The target was an HK97 gp10 family phage protein from Alphaproteobacteria. Its site comprised helices bearing aromatic and basic side chains, a strand with accessible backbone, and adjoining loops.

Target sequence: MVQGLKEFNRRWTQIPKLVRQAAIETLEMNAEELVAAMRAVLPLDEIEIAWTWGTPPKGAMTLGKVGTSDRGLLITVYARADDFNPAWFEFGTGPRFTRAGRYTGQIPASPFFWPTYRAKKRRLKSRMTRNITKAIRNA

Starting sequence of the 66-residue minibinder: MDFDEDFDKIFLKSFYKSLKELIKKNEEKKDYFKEQMKKMFEENKDDMDDDEIEIYKKFYKEMFGE

All structures and outcomes described here were predicted computationally, and none was measured. In the starting design, binder helix 1 lay along target strand M61–V66 and against target F113, W114 and Y117. Binder helix 2 met target W88, F91–G94, W114 and R118, while helix 3 reached target Y117 and K121. Each candidate was made from, and compared with, the template, meaning the best design up to that point. Residues below belong to the binder unless assigned to the target.

Swapped into the template, the D8N/Y16I changes impaired predicted binding. D8 had formed a hydrogen bond with target Y117 and a salt bridge with target K125, while Y16 had rested on target W114. The candidate could not be placed reliably, so the cost may have come from losing the charge, the ring or both.

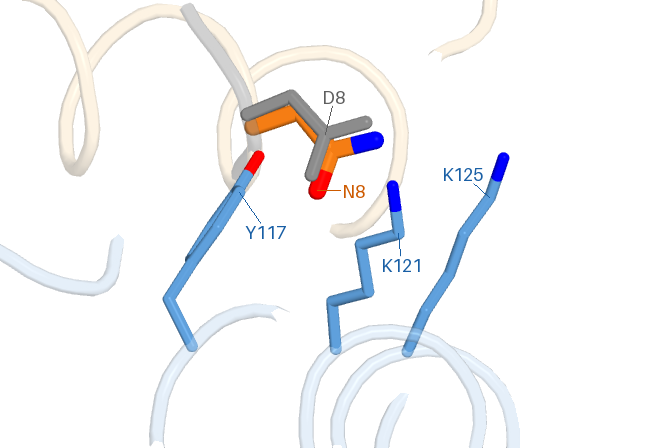
D8N is shown with target Y117, K121 and K125, with the old side chain gray, the new one orange and target residues blue. Each close-up shows one of several predicted models, with close polar atoms joined by dashes; only those that persist from model to model count as bonds in the text.

Following D4N/F33I, the binder was predicted to bind more strongly. In the N-terminal loop, N4 kept the aspartate's contacts with target K125 and T129, reached target M128, and added a hydrogen bond to the target K125 backbone. An amide can donate such a bond where a carboxylate cannot, which may have outweighed the loss of contact between position 33 and target F91. This candidate became the template.

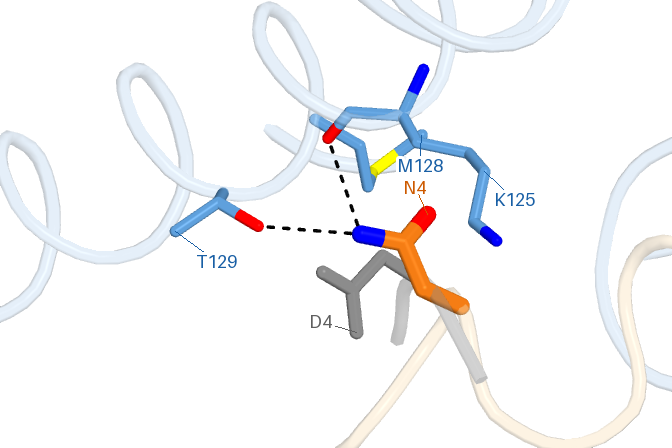
D4N is shown with target K125, M128 and T129.

The modeled complex suggested that F7G/L22R loosened binding relative to the template. In helix 1, F7 had lain against target K121 and K125, whereas glycine only grazed target K65 and G67. R22 left target W88 and hydrogen-bonded to target N85 and the backbone of target G59 and A60. These polar contacts apparently did not repay the lost packing, and glycine may also have destabilized the helix.

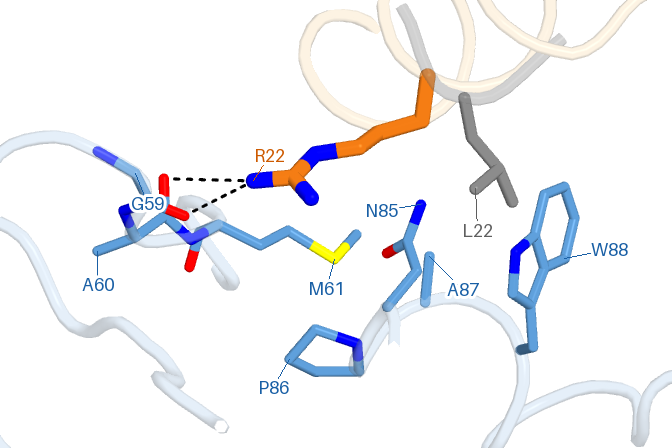
L22R is shown with target G59–M61 and N85–W88.

For F11E/S14E, the model expected binding to fall sharply. F11 had sat among target L34, G64–V66, F113 and Y117, and S14 had hydrogen-bonded to the target K65 backbone. No dependable complex emerged, plausibly because a carboxylate is costly to bury in the largely nonpolar surroundings of position 11.

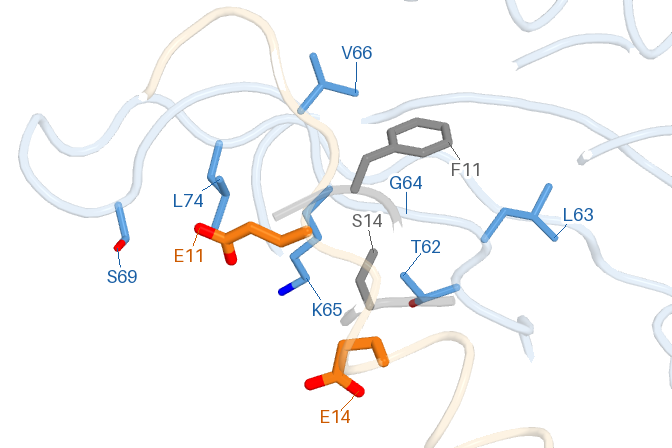
F11E/S14E is shown with target T62–V66, S69 and L74.

Introduced into the template, S18E/D47E weakened computed binding. E47 preserved the salt bridge to target R118. E18 still touched target M61 but lacked the serine's hydrogen bond to the target T62 backbone, and S14 lost its bond to the target K65 backbone. A small hydroxyl probably suited this strand better than a long acidic side chain.

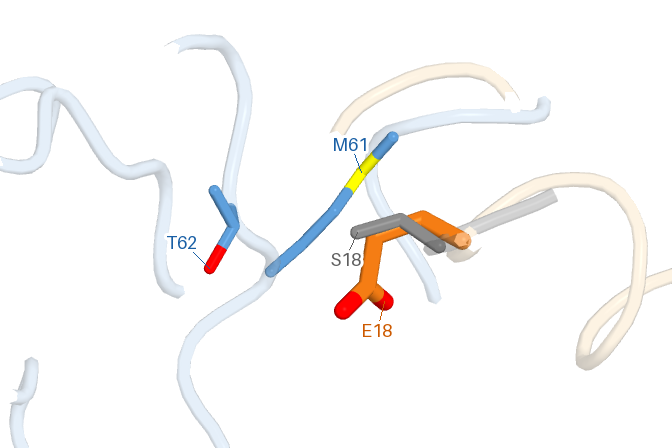
S18E is shown with target M61 and T62.

Following F11E/E52I, the binder was predicted to bind far more weakly. Besides placing charge at the hydrophobic position 11, the changes removed the helix 3 glutamate that had hydrogen-bonded to target Y117 and paired with target K121. The binding geometry was uncertain, and the two effects could not be separated.

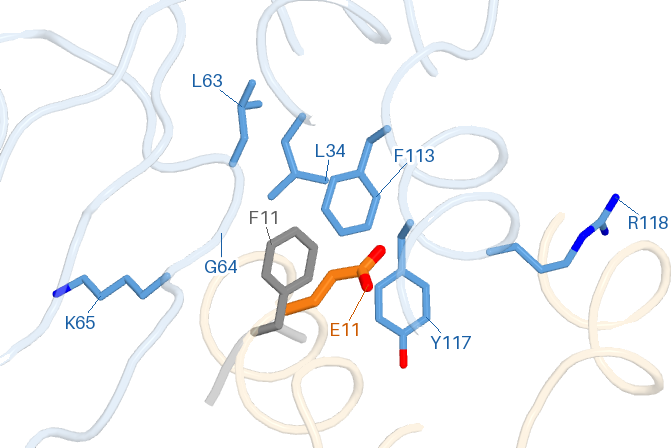
F11E is overlaid on the template's pose, near target L34, L63–K65, F113, Y117 and R118.

Modeling suggested that F3Y/Y16M loosened binding. Y3 retained the phenylalanine's contacts with target A23, T68, L73, M128 and I132 and added target V19 and R71. M16 lost the tyrosine's slight contact with target W114, and E52 no longer hydrogen-bonded to target Y117. With gains alongside losses, the contacts did not clearly explain the decline.

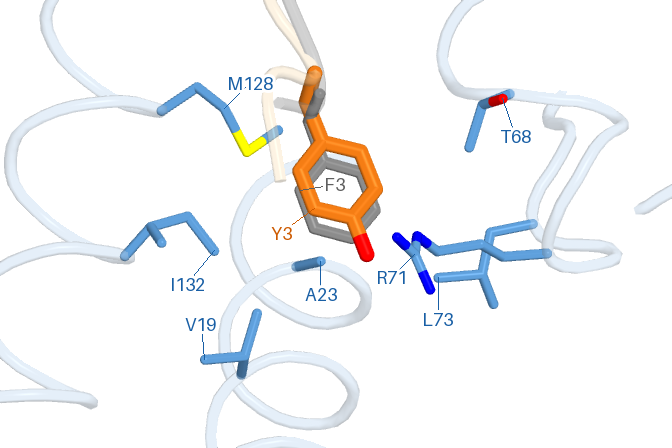
F3Y is shown with target V19, A23, T68, R71, L73, M128 and I132.

For I33L/N44D, the model expected binding to rise. In helix 2, L33 reached both target W88 and F91, where isoleucine had met only the tryptophan. D44 merely brushed target R118, to which N44 had hydrogen-bonded, but E52 gained a salt bridge with that arginine. Leucine's fit, its greater helix propensity or the added negative charge near a basic surface could have contributed. Both changes were carried forward.

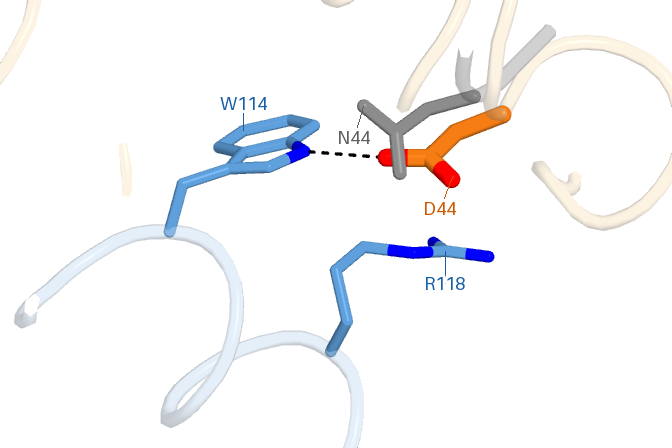
N44D is shown with target W114 and R118.

Swapped into the template, L22F/Q36M left predicted binding about the same. F22 added target A87 and F91 to the leucine's contacts with target N85 and W88, and M36 lay against target F91 as glutamine had. The broader hydrophobic contact brought no evident net benefit, and the template was retained.

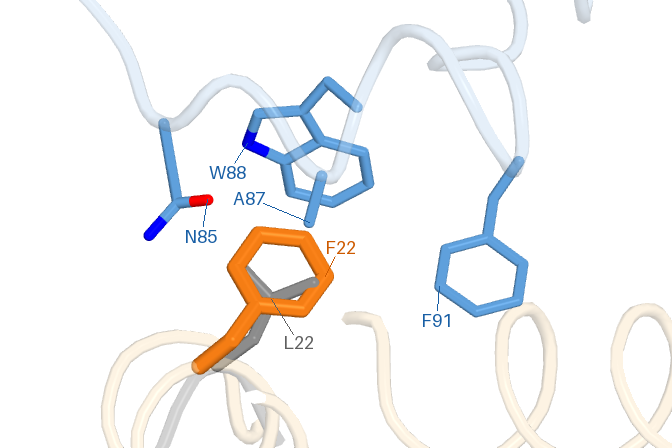
L22F is shown with target N85, A87, W88 and F91.

Following L12M/Y32F, the binder was expected to bind much more weakly. F32 still lay along target F91–G94 but, lacking a hydroxyl, lost the hydrogen bonds to the backbone of target F91 and G94. M12 kept contact with target W114 while giving up the leucine's contacts with target F113 and Y117. Either loss could have mattered.

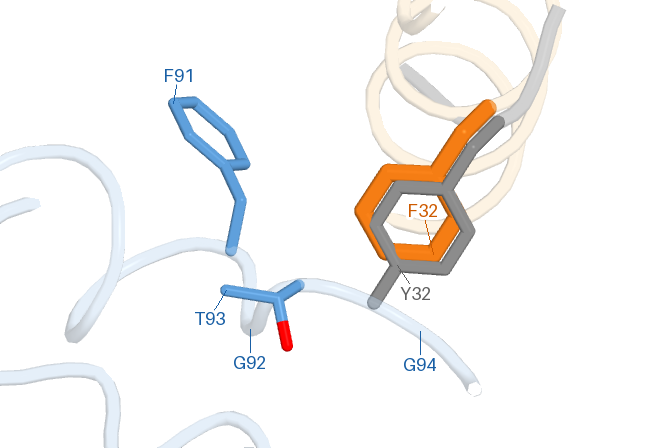
Y32F is shown with target F91–G94.

The model suggested that F11L/L12M greatly loosened binding. In the template, these helix 1 neighbors together covered target F113, W114 and Y117. Although both replacements were hydrophobic, no reliable arrangement was found, implying that this patch required a particular size and shape as well as nonpolar character.

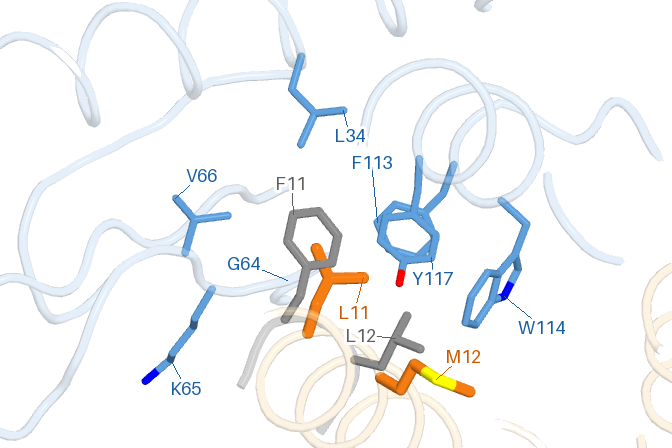
F11L/L12M is shown with target L34, G64–V66, F113, W114 and Y117.

For S14P/E43R, the model expected binding to rise. P14 kept the serine's contact with target K65 but not with target T62, and R43 grazed target W114 where glutamate had made no lasting contact. Elsewhere, F7 gained contact with target Y117, and Y32 packed against target F91. Proline usually distorts a helix and may have reseated helix 1, but the local contacts offered little explanation. This candidate became the template.

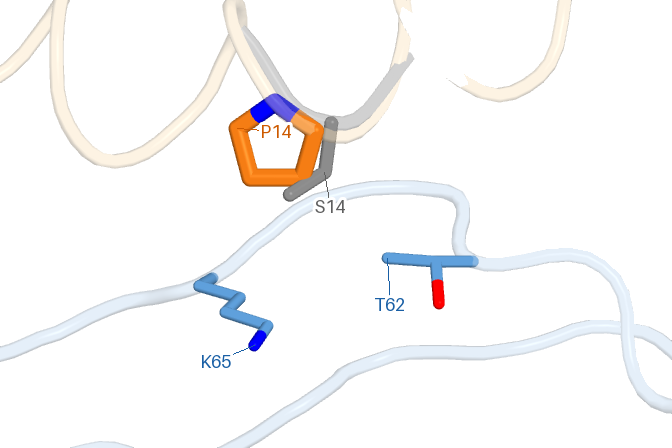
S14P is shown with target T62 and K65.

Placed in the template, Y32H/M37F impaired predicted binding. Y32 had packed along target F91–G94 and hydrogen-bonded to the backbone of target F91, G92 and G94. H32 retained only the bond to target G92, perhaps being too short to span the loop. F37 touched target F91 as methionine had.

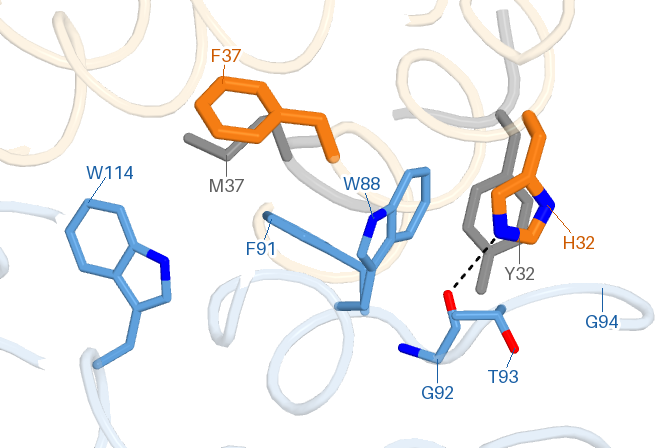
Y32H/M37F is shown with target W88, F91–G94 and W114.

Following K29D/E52A, the binder was predicted to bind more weakly. In the loop after helix 1, D29 traded the lysine's hydrogen bonds to the backbone of target T93 and P95 for a salt bridge with target R96. A52 lost the salt bridges to target R118 and K121. New charge pairs, including D47 with target R118, apparently did not compensate.

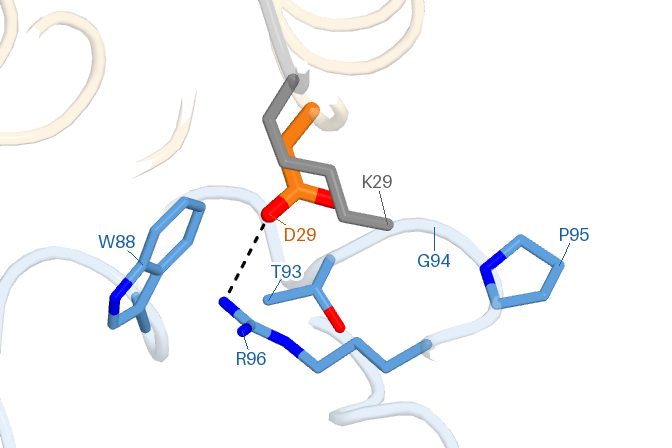
K29D is shown with target W88 and T93–R96.

The modeled complex suggested that E27P/M37F loosened binding. Loop position 27 had no persistent target contact before or after. F37 reached target W114 as well as target F91, while L12 lost contact with that tryptophan. The bulkier ring may have disturbed neighboring packing, although proline could also have strained the loop.

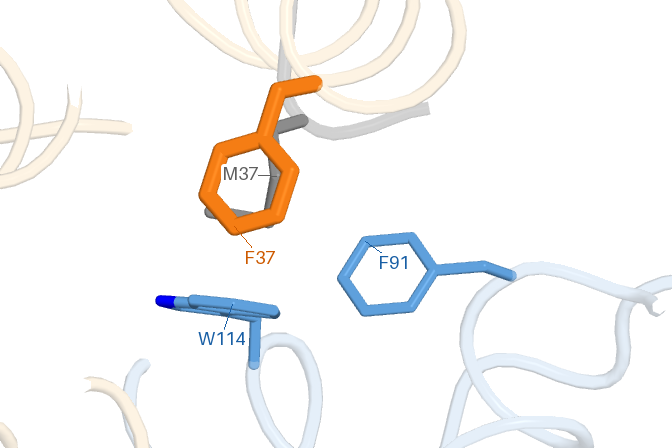
M37F is shown with target F91 and W114.

For F11E/Y32D, the model expected binding to fall steeply. Acids replaced both the ring seated against target L34, V66 and F113 and the ring lying along target F91–G94. No trustworthy complex was obtained, consistent with disruption of two separate parts of the interface.

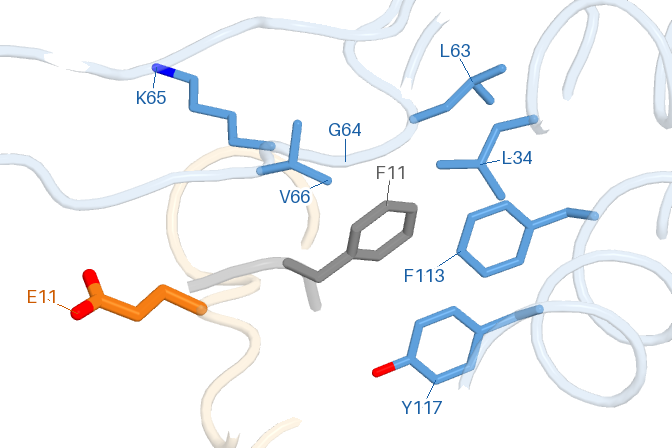
F11E is overlaid on the template's pose, near target L34, L63–V66, F113 and Y117.

Swapped into the template, Q36D/E52I severely impaired predicted binding. Q36 had rested on target F91, and E52 had paired with target R118 and K121. The candidate's position was unresolved, but an acid beside an aromatic ring and a hydrophobic group beside basic residues were both plausible mismatches.

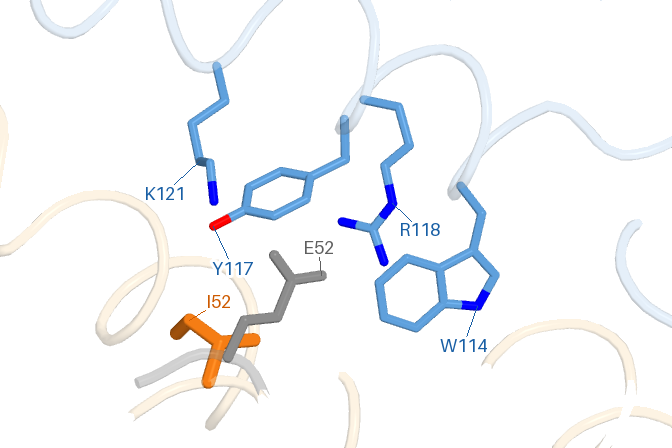
E52I is overlaid on the template's pose, near target W114, Y117, R118 and K121.

Following Y32W/D44L, the binder was expected to bind more weakly. W32 covered target F91–G94 without the tyrosine's backbone hydrogen bonds. L44 touched target W114 but gave up the salt bridge that D44 made with target R118 in this template. Nonpolar contact seemed a poor substitute for these polar interactions.

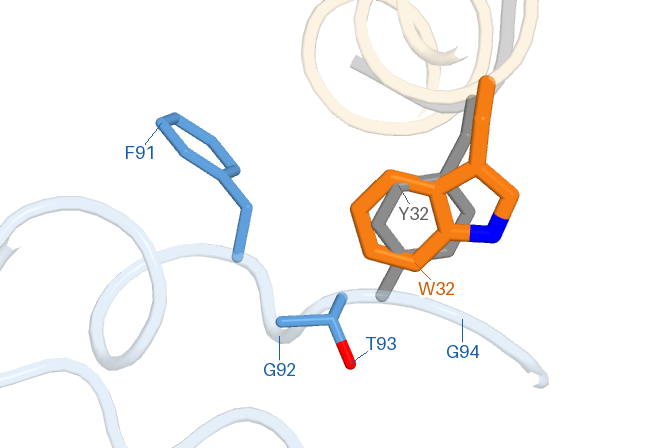
Y32W is shown with target F91–G94.

The best design overall was the template established by S14P/E43R. It differed from the start by D4N/S14P/F33L/E43R/N44D and was predicted to bind far better, with a confidently modeled interface.

Final sequence: MDFNEDFDKIFLKPFYKSLKELIKKNEEKKDYLKEQMKKMFERDKDDMDDDEIEIYKKFYKEMFGE

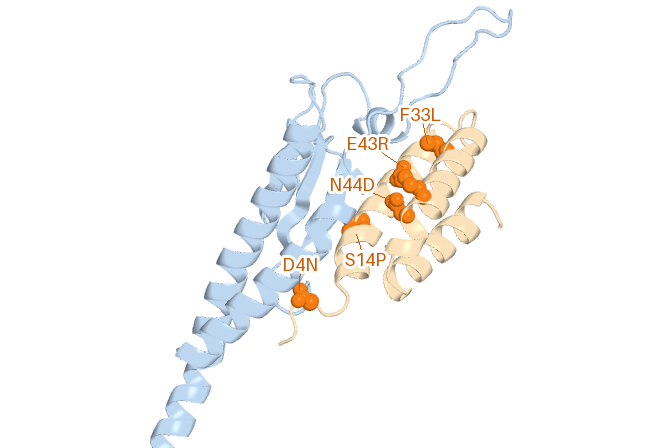
The final complex is shown with the target pale blue, the binder pale orange and side chains that differ from the start as orange spheres.

Because changes came in pairs, preferences at single positions remained inferences. The predictions favored a hydrophobic face on helix 1, centered on F11 and L12 and flanked by F7 and F15, against the target strand and target F113, W114 and Y117. They also favored leucine at position 33 against target W88 and F91, and hydrogen-bond donors directed at target backbone: N4 at target K125, S18 at target T62, K29 at target T93 and P95, and Y32 along target F91–G94. Acidic D8, D44 and E52 complemented target R118 and K121. P14 and R43 were favored together, for unclear reasons.

The predictions disfavored candidates that charged or shrank position 11, replaced Y32 even with another aromatic residue, removed the acid at position 52, or placed methionine at 12 or phenylalanine at 37. Candidates with larger side chains at 3 or 22 gained contacts without a predicted benefit. Overall, the models favored closely fitted hydrophobic side chains on the target's aromatic patches, donors for its exposed backbone, and negative charge beside its basic helix.